Mutations at the interface of a nanobody designed against a Ferrovibrio response regulator

Target, a response regulator from Ferrovibrio (possibly one domain of it): MPHTHMMMLAAQQPPKAAVVLVVEDDDLVRLMTVDYLESCGYLVLEADNAAKARAWFERQAIDLMFTDVQMPGDMDGIALAEWARANHPTVPVIVTSGVASELARYAAGLMMAKPYDLDAVHARIQAALGKRILPSG

Starting nanobody (VHH): QVKLEESGGGLVQAGGSLRLSCAASGSTFNIFSMGWFRQAPGKEREFVADIVPKWDITYYADSVKGRFTIYRDNYKNTVYLQMNSLKPEDTAVYYCNAFDEKTAEDYWGQGTQVTVSS

Here is the predicted structure of the unmutated complex.
């Protein structure tokens, strides 16, 4: 079956890779998340605070934002998600936190409770993008 | 530290073309998102185009889509803006920008004047 799989992969043109913005203030967590999502085939932009994330929206087309709640600066991740909803309503936002009260504050969108595996992040991103784009299936 | 030096501006008739260049020197050119902004007299600076280094993905302001093309030459550490079908509304000082993902600071050139006559 390896020859058949190789021919099928060579004959298929993947959809244009989705641009995912990862917003995370912890350098190691951000590096691991970005590295994993790039290995899944996403084009990943990164920001370590909400101001940098908002700057990305000005200068690039973003298909999905994945943000932690806890961040230093002028906005936390929930405030950032609300900003994105108001200013870029077609972009799904996934918010993640290990604190139940933070997850309860963000009732309007997609949330992921910590702890989670990175493959669960990938699956959740695919599901959120599928609501905008038909699944490749 | 990154230094940006724009060139290629000038006077051109409507419908004409210009290519702006922005040569980067200093740290690592390859890690910055490079972009162009412009400012017409009495107006706020506005976004024109951006290119991300990892994948050369581009994004354009609606007002320039289909007429302007941003691209980079990593050998020369230079980003270009090819401007075709120029209109008098494109008249502005054009600024090159290097956007650093890892710090709060952006880097800006001094600007190059583009004037489009009717």
């Amino acid at each position: 079956m390896p020859h058949t799989h190789m021919m099928m992969l060579a004959a298929q043109q993947p959809p244009k890779a989705a641009v995912v913005l990862v917003v995370e203030d912890d350098d190691l967590v951000r590096l691991m998340t970005v590295d994993y999502l790039e290995s899944c085939g996403y084009l990943v932009l990164e920001a370590d605070n909400a101001a940098k994330a908002r700057a990305w929206f000005e200068r690039q087309a973003i298909d999905l934002m994945f943000t932690d709640v806890q961040m230093p600066g002028d906005m936390d991740g929930i405030a950032l998600a609300e900003w994105a909803r108001a200013n870029h309503p077609t972009v799904p936002v996934i918010v993640t936190s290990g604190v139940a009260s933070e997850l309860a504050r963000y009732a309007a969108g997609l949330m992921m409770a910590k702890p989670y595996d990175l493959d669960a992040v990938h699956a959740r991103i695919q599901a959120a993008l599928g609501k905008r784009i038909l699944p490749s299936g | 530290q990154v230094k940006l030096e724009e060139s290629g501006g000038g006077l051109v008739q409507a419908g004409g073309s210009l290519r702006l260049s922005c040569a980067a020197s200093g740290s690592t050119f390859n890690i910055f998102s490079m972009g162009w902004f412009r400012q017409a007299p009495g107006k706020e600076r506005e976004f024109v185009a951006d290119i991300v280094p990892k994948w050369d993905i581009t994004y354009y302001a609606d007002s320039v889509k289909g007429r302007f093309t941003i691209y980079r030459d990593n050998y020369k550490n230079t980003v270009y803006l090819q401007m075709n079908s120029l209109k008098p509304e494109d008249t502005a000082v054009y600024y090159c920008n290097a956007f650093d993902e890892k710090t709060a600071e952006d880097y800006w050139g001094q600007g190059t004047q583009v004037t489009v006559s009717s």

In the starting model, the nanobody covered a target helix bearing Lys52, Trp56 and Arg59, the adjoining loop at Gln60 and Ala61, and a strand running through Leu43 to Glu46, with Glu38 on another helix. CDR2 and CDR3 supplied most of the contacts. Residues are numbered sequentially along each chain, not by an antibody scheme. All structures and changes in binding described here were computed predictions, not measurements. Each design was made from, and compared with, the best one so far, called the baseline.

The first design was Tyr59Ser + Phe99Leu. Tyr59 in CDR2 had rested against target Arg59, Gln60 and Ala61, and Phe99 in CDR3 against target Lys52, Ala55, Trp56 and Arg59. The modelled interface deteriorated sharply, and the nanobody could no longer be placed reliably. Two aromatic rings had been removed together, so this design alone could not show which mattered.

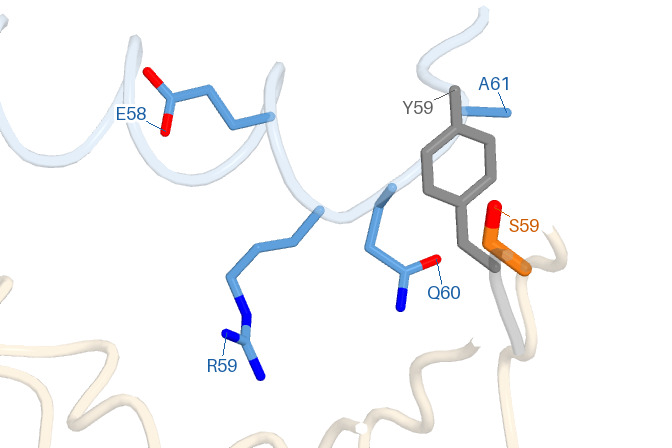
Binder Tyr59Ser, with the old side chain in gray, the new one in orange, and target Glu58, Arg59, Gln60 and Ala61 in blue. Each close-up shows one of several predicted models, with close polar atoms joined by dashes; some don't hold up in repeat predictions, and the text doesn't count them.

Tyr59Ser was then made alone, replacing the ring that lay where the target helix meets the loop. Again the modelled interface deteriorated greatly, leaving no dependable binding geometry. This mutation was therefore damaging by itself, probably because serine keeps a hydroxyl but is far too short to cover the same surface.

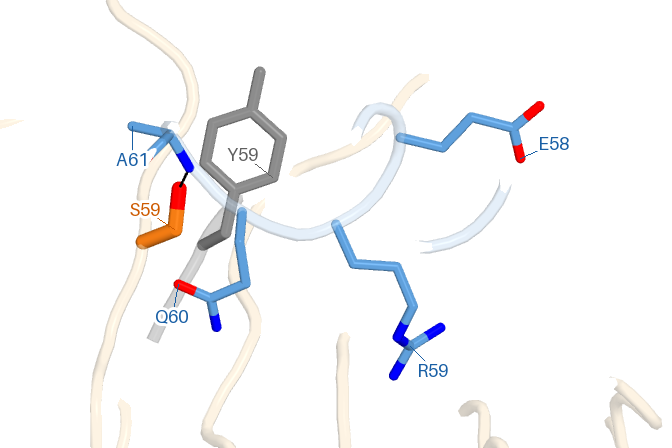
Binder Tyr59Ser beside target Glu58, Arg59, Gln60 and Ala61.

Ile57Phe changed a CDR2 residue that touched target Leu43 and made a backbone hydrogen bond to target Gln60. A large deterioration of the modelled interface followed, with the complex too uncertain for contacts to be read. Phenylalanine is also hydrophobic and retains the backbone groups, so the size or shape of its ring was the likelier problem.

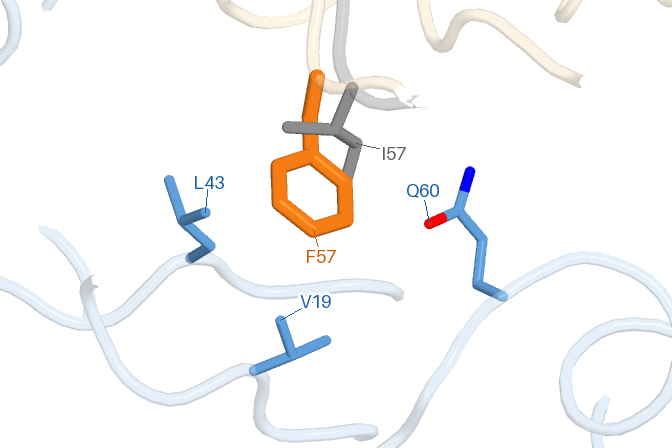
Binder Ile57Phe with target Val19, Leu43 and Gln60.

Trp55Val replaced the CDR2 indole lying on target strand residues Leu43 and Val44. The modelled interface deteriorated severely, and no trustworthy arrangement of the chains emerged. A short, branched valine presumably could not reach across the strand as the broad ring had.

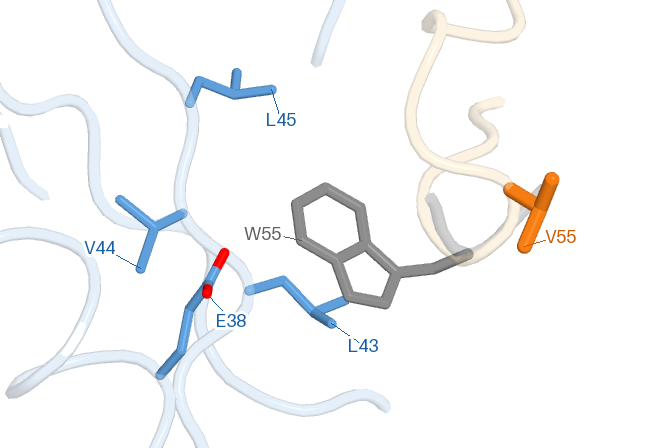
Binder Trp55Val with target Glu38, Leu43, Val44 and Leu45.

Val52Ala + Tyr59Trp shrank one CDR2 side chain and enlarged another. Val52 had contacted target Leu45, Trp56 and Gln60, while Tyr59 covered target Arg59 through Ala61. The modelled interface deteriorated steeply, and the nanobody's position became uncertain. A gap left by alanine or a poor fit of tryptophan could have been responsible, but the two were not separated.

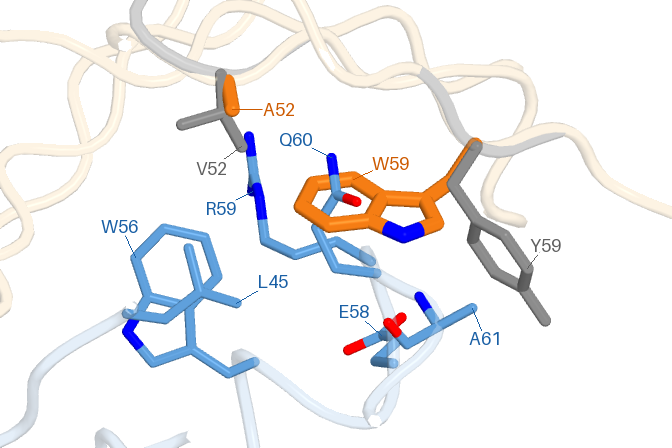
Binder Val52Ala + Tyr59Trp laid onto the baseline pose, with target Leu45, Trp56 and Glu58 through Ala61.

Asp50Thr removed a CDR2 carboxylate that formed a salt bridge with target Arg59 and a hydrogen bond with target Gln60. Here the modelled interface deteriorated greatly, with no reliable placement. Threonine can form hydrogen bonds but cannot balance an arginine's charge, which suggested that the ion pair was important.

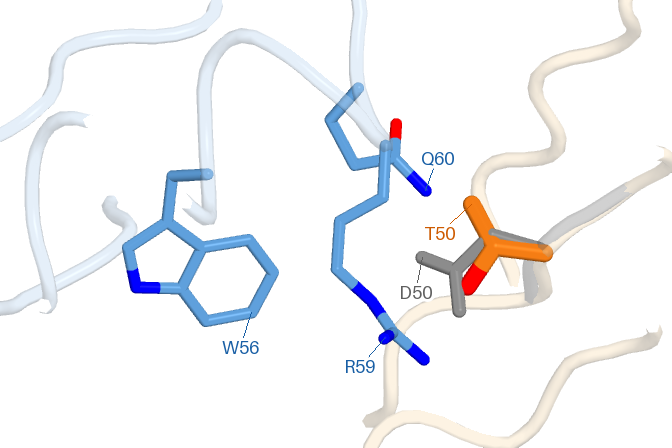
Binder Asp50Thr laid onto the baseline pose, with target Trp56, Arg59 and Gln60.

Phe99Glu put an acid in place of the CDR3 ring that lay along target Lys52, Ala55, Trp56 and Arg59. The modelled interface deteriorated sharply and yielded no credible complex. Although the nearby lysine and arginine might have welcomed a negative charge, nonpolar contact with target Trp56 apparently mattered more.

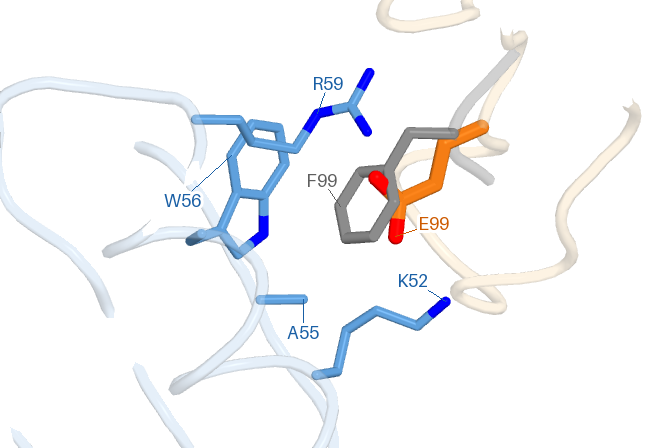
Binder Phe99Glu laid onto the baseline pose, with target Lys52, Ala55, Trp56 and Arg59.

Ala104Met lengthened a CDR3 residue that had only grazed target Lys52. The modelled interface improved, and this design became the baseline. Methionine reached target Arg30, Glu46, Ala47 and Asp48, its flexible, uncharged chain probably covering surface that alanine had left open. Elsewhere, binder Phe32 settled against target Leu45 and Trp56, and binder Trp55 gained a hydrogen bond to the backbone of target Val44. In exchange, binder Phe99 left target Ala55 and Arg59, and binder Asp100 lost its backbone hydrogen bond to target Lys52.

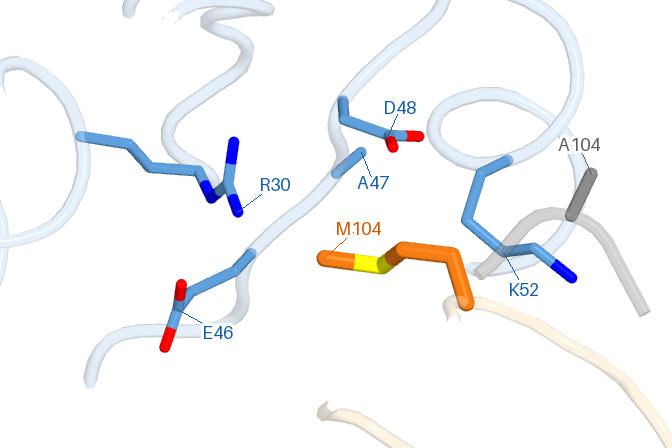
Binder Ala104Met, with the earlier binder laid onto the new pose, beside target Arg30, Glu46, Ala47, Asp48 and Lys52.

Trp55Val was repeated on this baseline, where the tryptophan touched target Glu38 and Leu43 and hydrogen-bonded to the Val44 backbone. As before, the modelled interface deteriorated severely and the chains had no dependable arrangement. Binder Met104 evidently could not compensate for a side chain lacking both the ring and its hydrogen bond donor.

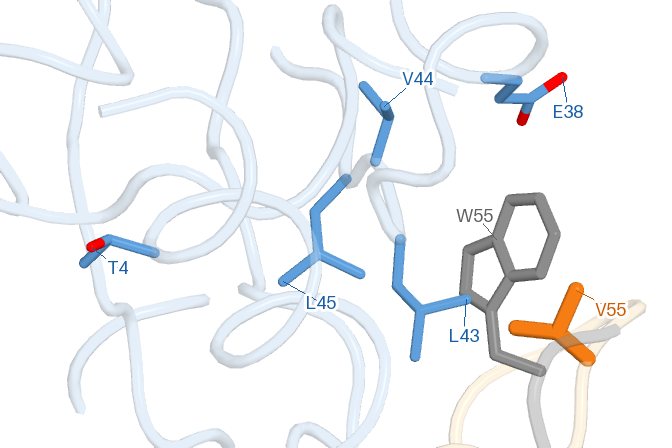
Binder Trp55Val with target Thr4, Glu38, Leu43, Val44 and Leu45.

Trp55Tyr exchanged the same indole, with its contacts to target Glu38, Leu43 and Val44, for a phenol. The modelled interface improved, and the mutation was carried forward with Ala104Met. Tyrosine lay against target Leu43 and Val44, kept a hydrogen bond to the Val44 backbone and added one to Glu38, while binder Val52 lost contact with target Leu45. Taken with the valine results, this suggested that the position needed a flat ring with a polar group, and that tyrosine placed that group better.

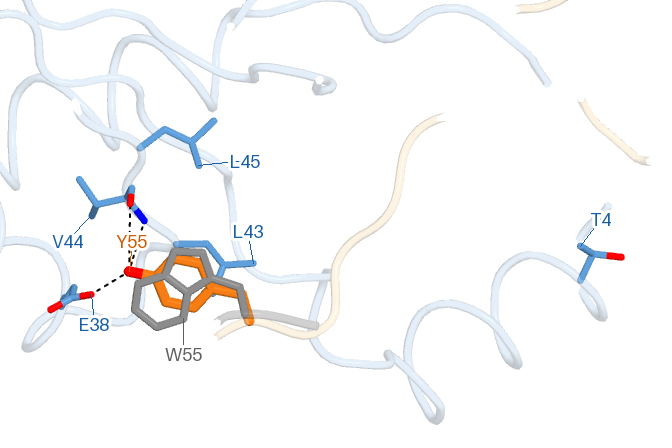
Binder Trp55Tyr with target Thr4, Glu38, Leu43, Val44 and Leu45.

Asn97Ser + Phe99Leu altered CDR3, where Asn97 hydrogen-bonded to target Arg59 and Phe99 now touched target Lys52 and Trp56. The modelled interface was essentially unchanged, and neither mutation was kept. Serine preserved the bond to Arg59, leucine stayed on Trp56 but not Lys52, and binder Glu101 no longer sat close to the like charge of target Glu46. At least in this pairing, a smaller hydrophobic residue seemed sufficient at binder position 99.

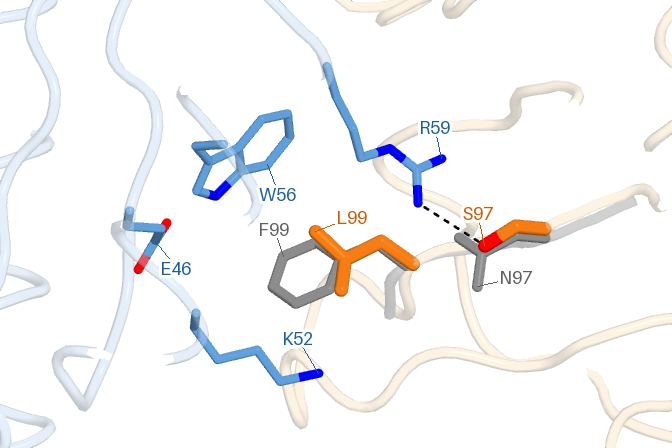
Binder Asn97Ser + Phe99Leu with target Glu46, Lys52, Trp56 and Arg59.

Glu101Arg reversed the charge of the CDR3 residue that lay near target Glu46 in the baseline. The modelled interface deteriorated greatly, and the nanobody could not be positioned with confidence. The contacts did not explain this, since charge alone would have favored arginine. Its longer side chain may have disturbed the loop.

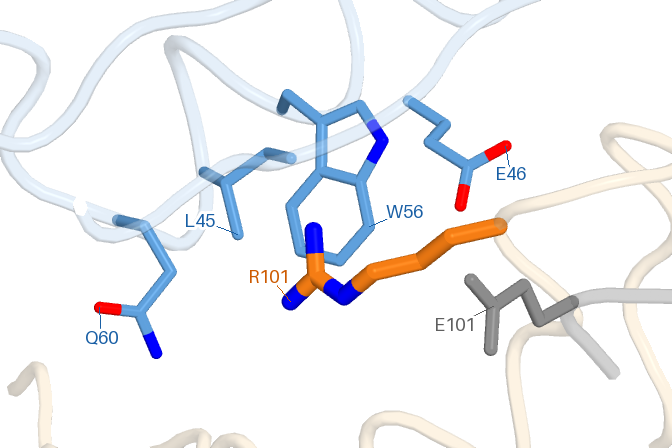
Binder Glu101Arg laid onto the baseline pose, with target Leu45, Glu46, Trp56 and Gln60.

Phe32Leu + Phe99Leu replaced two rings bordering target Trp56. Phe32 in CDR1 had also touched target Leu45, and Phe99 target Lys52. The modelled interface deteriorated. Both leucines still met Trp56, but Leu32 traded target Leu45 for Glu46, and Leu99 lost Lys52. Binder Val52 regained target Leu45, and binder Asp106 formed a salt bridge with target Arg59. Because Phe99Leu had been tolerated alongside Asn97Ser, the likelier cause was the loss of Phe32, or of both rings at once.

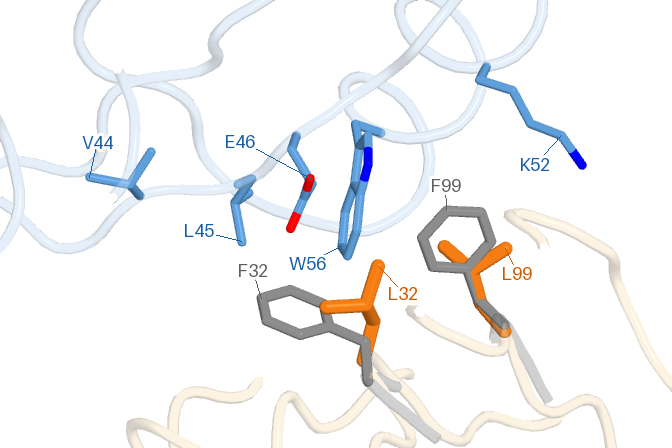
Binder Phe32Leu + Phe99Leu with target Val44, Leu45, Glu46, Lys52 and Trp56.

Ile51Leu + Thr58Asn changed two CDR2 residues that made only marginal contact with target Gln60. The modelled interface improved, and both mutations joined the baseline. The new side chains remained just as peripheral. In CDR3, however, Asp106 switched its salt bridge from target Lys52 to Arg59, and Phe99 lost contact with Lys52. An indirect adjustment of the loops was plausible, but neither mutation could be credited alone, and the same bridge had appeared in the preceding design without a net benefit.

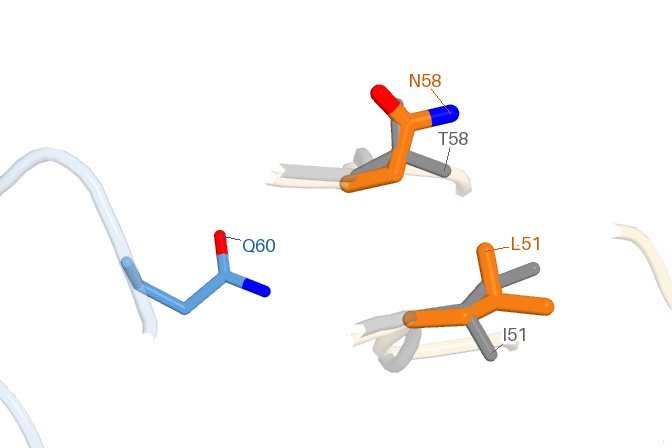
Binder Ile51Leu + Thr58Asn with target Gln60.

Asp106Lys reversed the charge of the CDR3 residue now paired with target Arg59. The modelled interface deteriorated sharply. Lysine merely brushed target Ala55 and Arg59, framework Phe37 of the binder lost contact with Arg59, and binder Met104 left target Arg30. New contacts from binder Thr103 and Met104 to target Lys52 did not compensate. Replacing attraction to the arginine with repulsion was the probable cause.

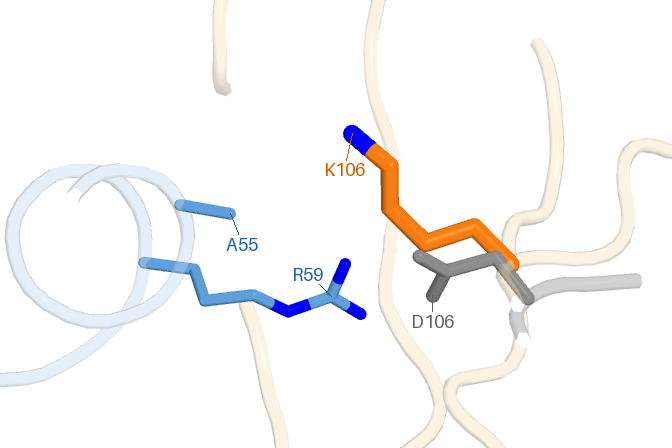
Binder Asp106Lys with target Ala55 and Arg59.

The best design overall carried Ile51Leu + Trp55Tyr + Thr58Asn + Ala104Met. Its modelled interface was greatly improved over the start and was predicted with confidence.

Final nanobody: QVKLEESGGGLVQAGGSLRLSCAASGSTFNIFSMGWFRQAPGKEREFVADLVPKYDINYYADSVKGRFTIYRDNYKNTVYLQMNSLKPEDTAVYYCNAFDEKTMEDYWGQGTQVTVSS

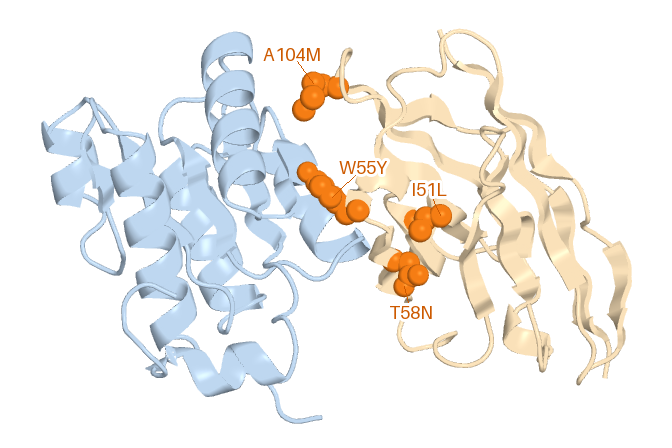
The whole final complex, with the target in pale blue, the binder in pale orange and the side chains that differ from the start as orange spheres.

Overall, the predictions favored a binder that surrounded target Arg59 with acids and aromatic rings and covered target Trp56 with nonpolar side chains. Binder Asp50 and Asp106 paired with the arginine, Ser33 and Asn97 hydrogen-bonded to it, and Phe37, Phe47 and Tyr59 lay against it. Binder Phe32, Val52 and Phe99 met the tryptophan. Along the target strand, the models preferred a hydrogen-bonding aromatic at binder position 55, tyrosine being the best tried, and a long, uncharged methionine at 104. They also favored keeping binder Ile57 and taking Leu51 and Asn58 as a pair. In the binder, they argued against small side chains at 55 or 59, a bulky ring at 57, leucines at both 32 and 99, an acid at 99, loss of the acid at 50, and a positive charge at 101 or 106.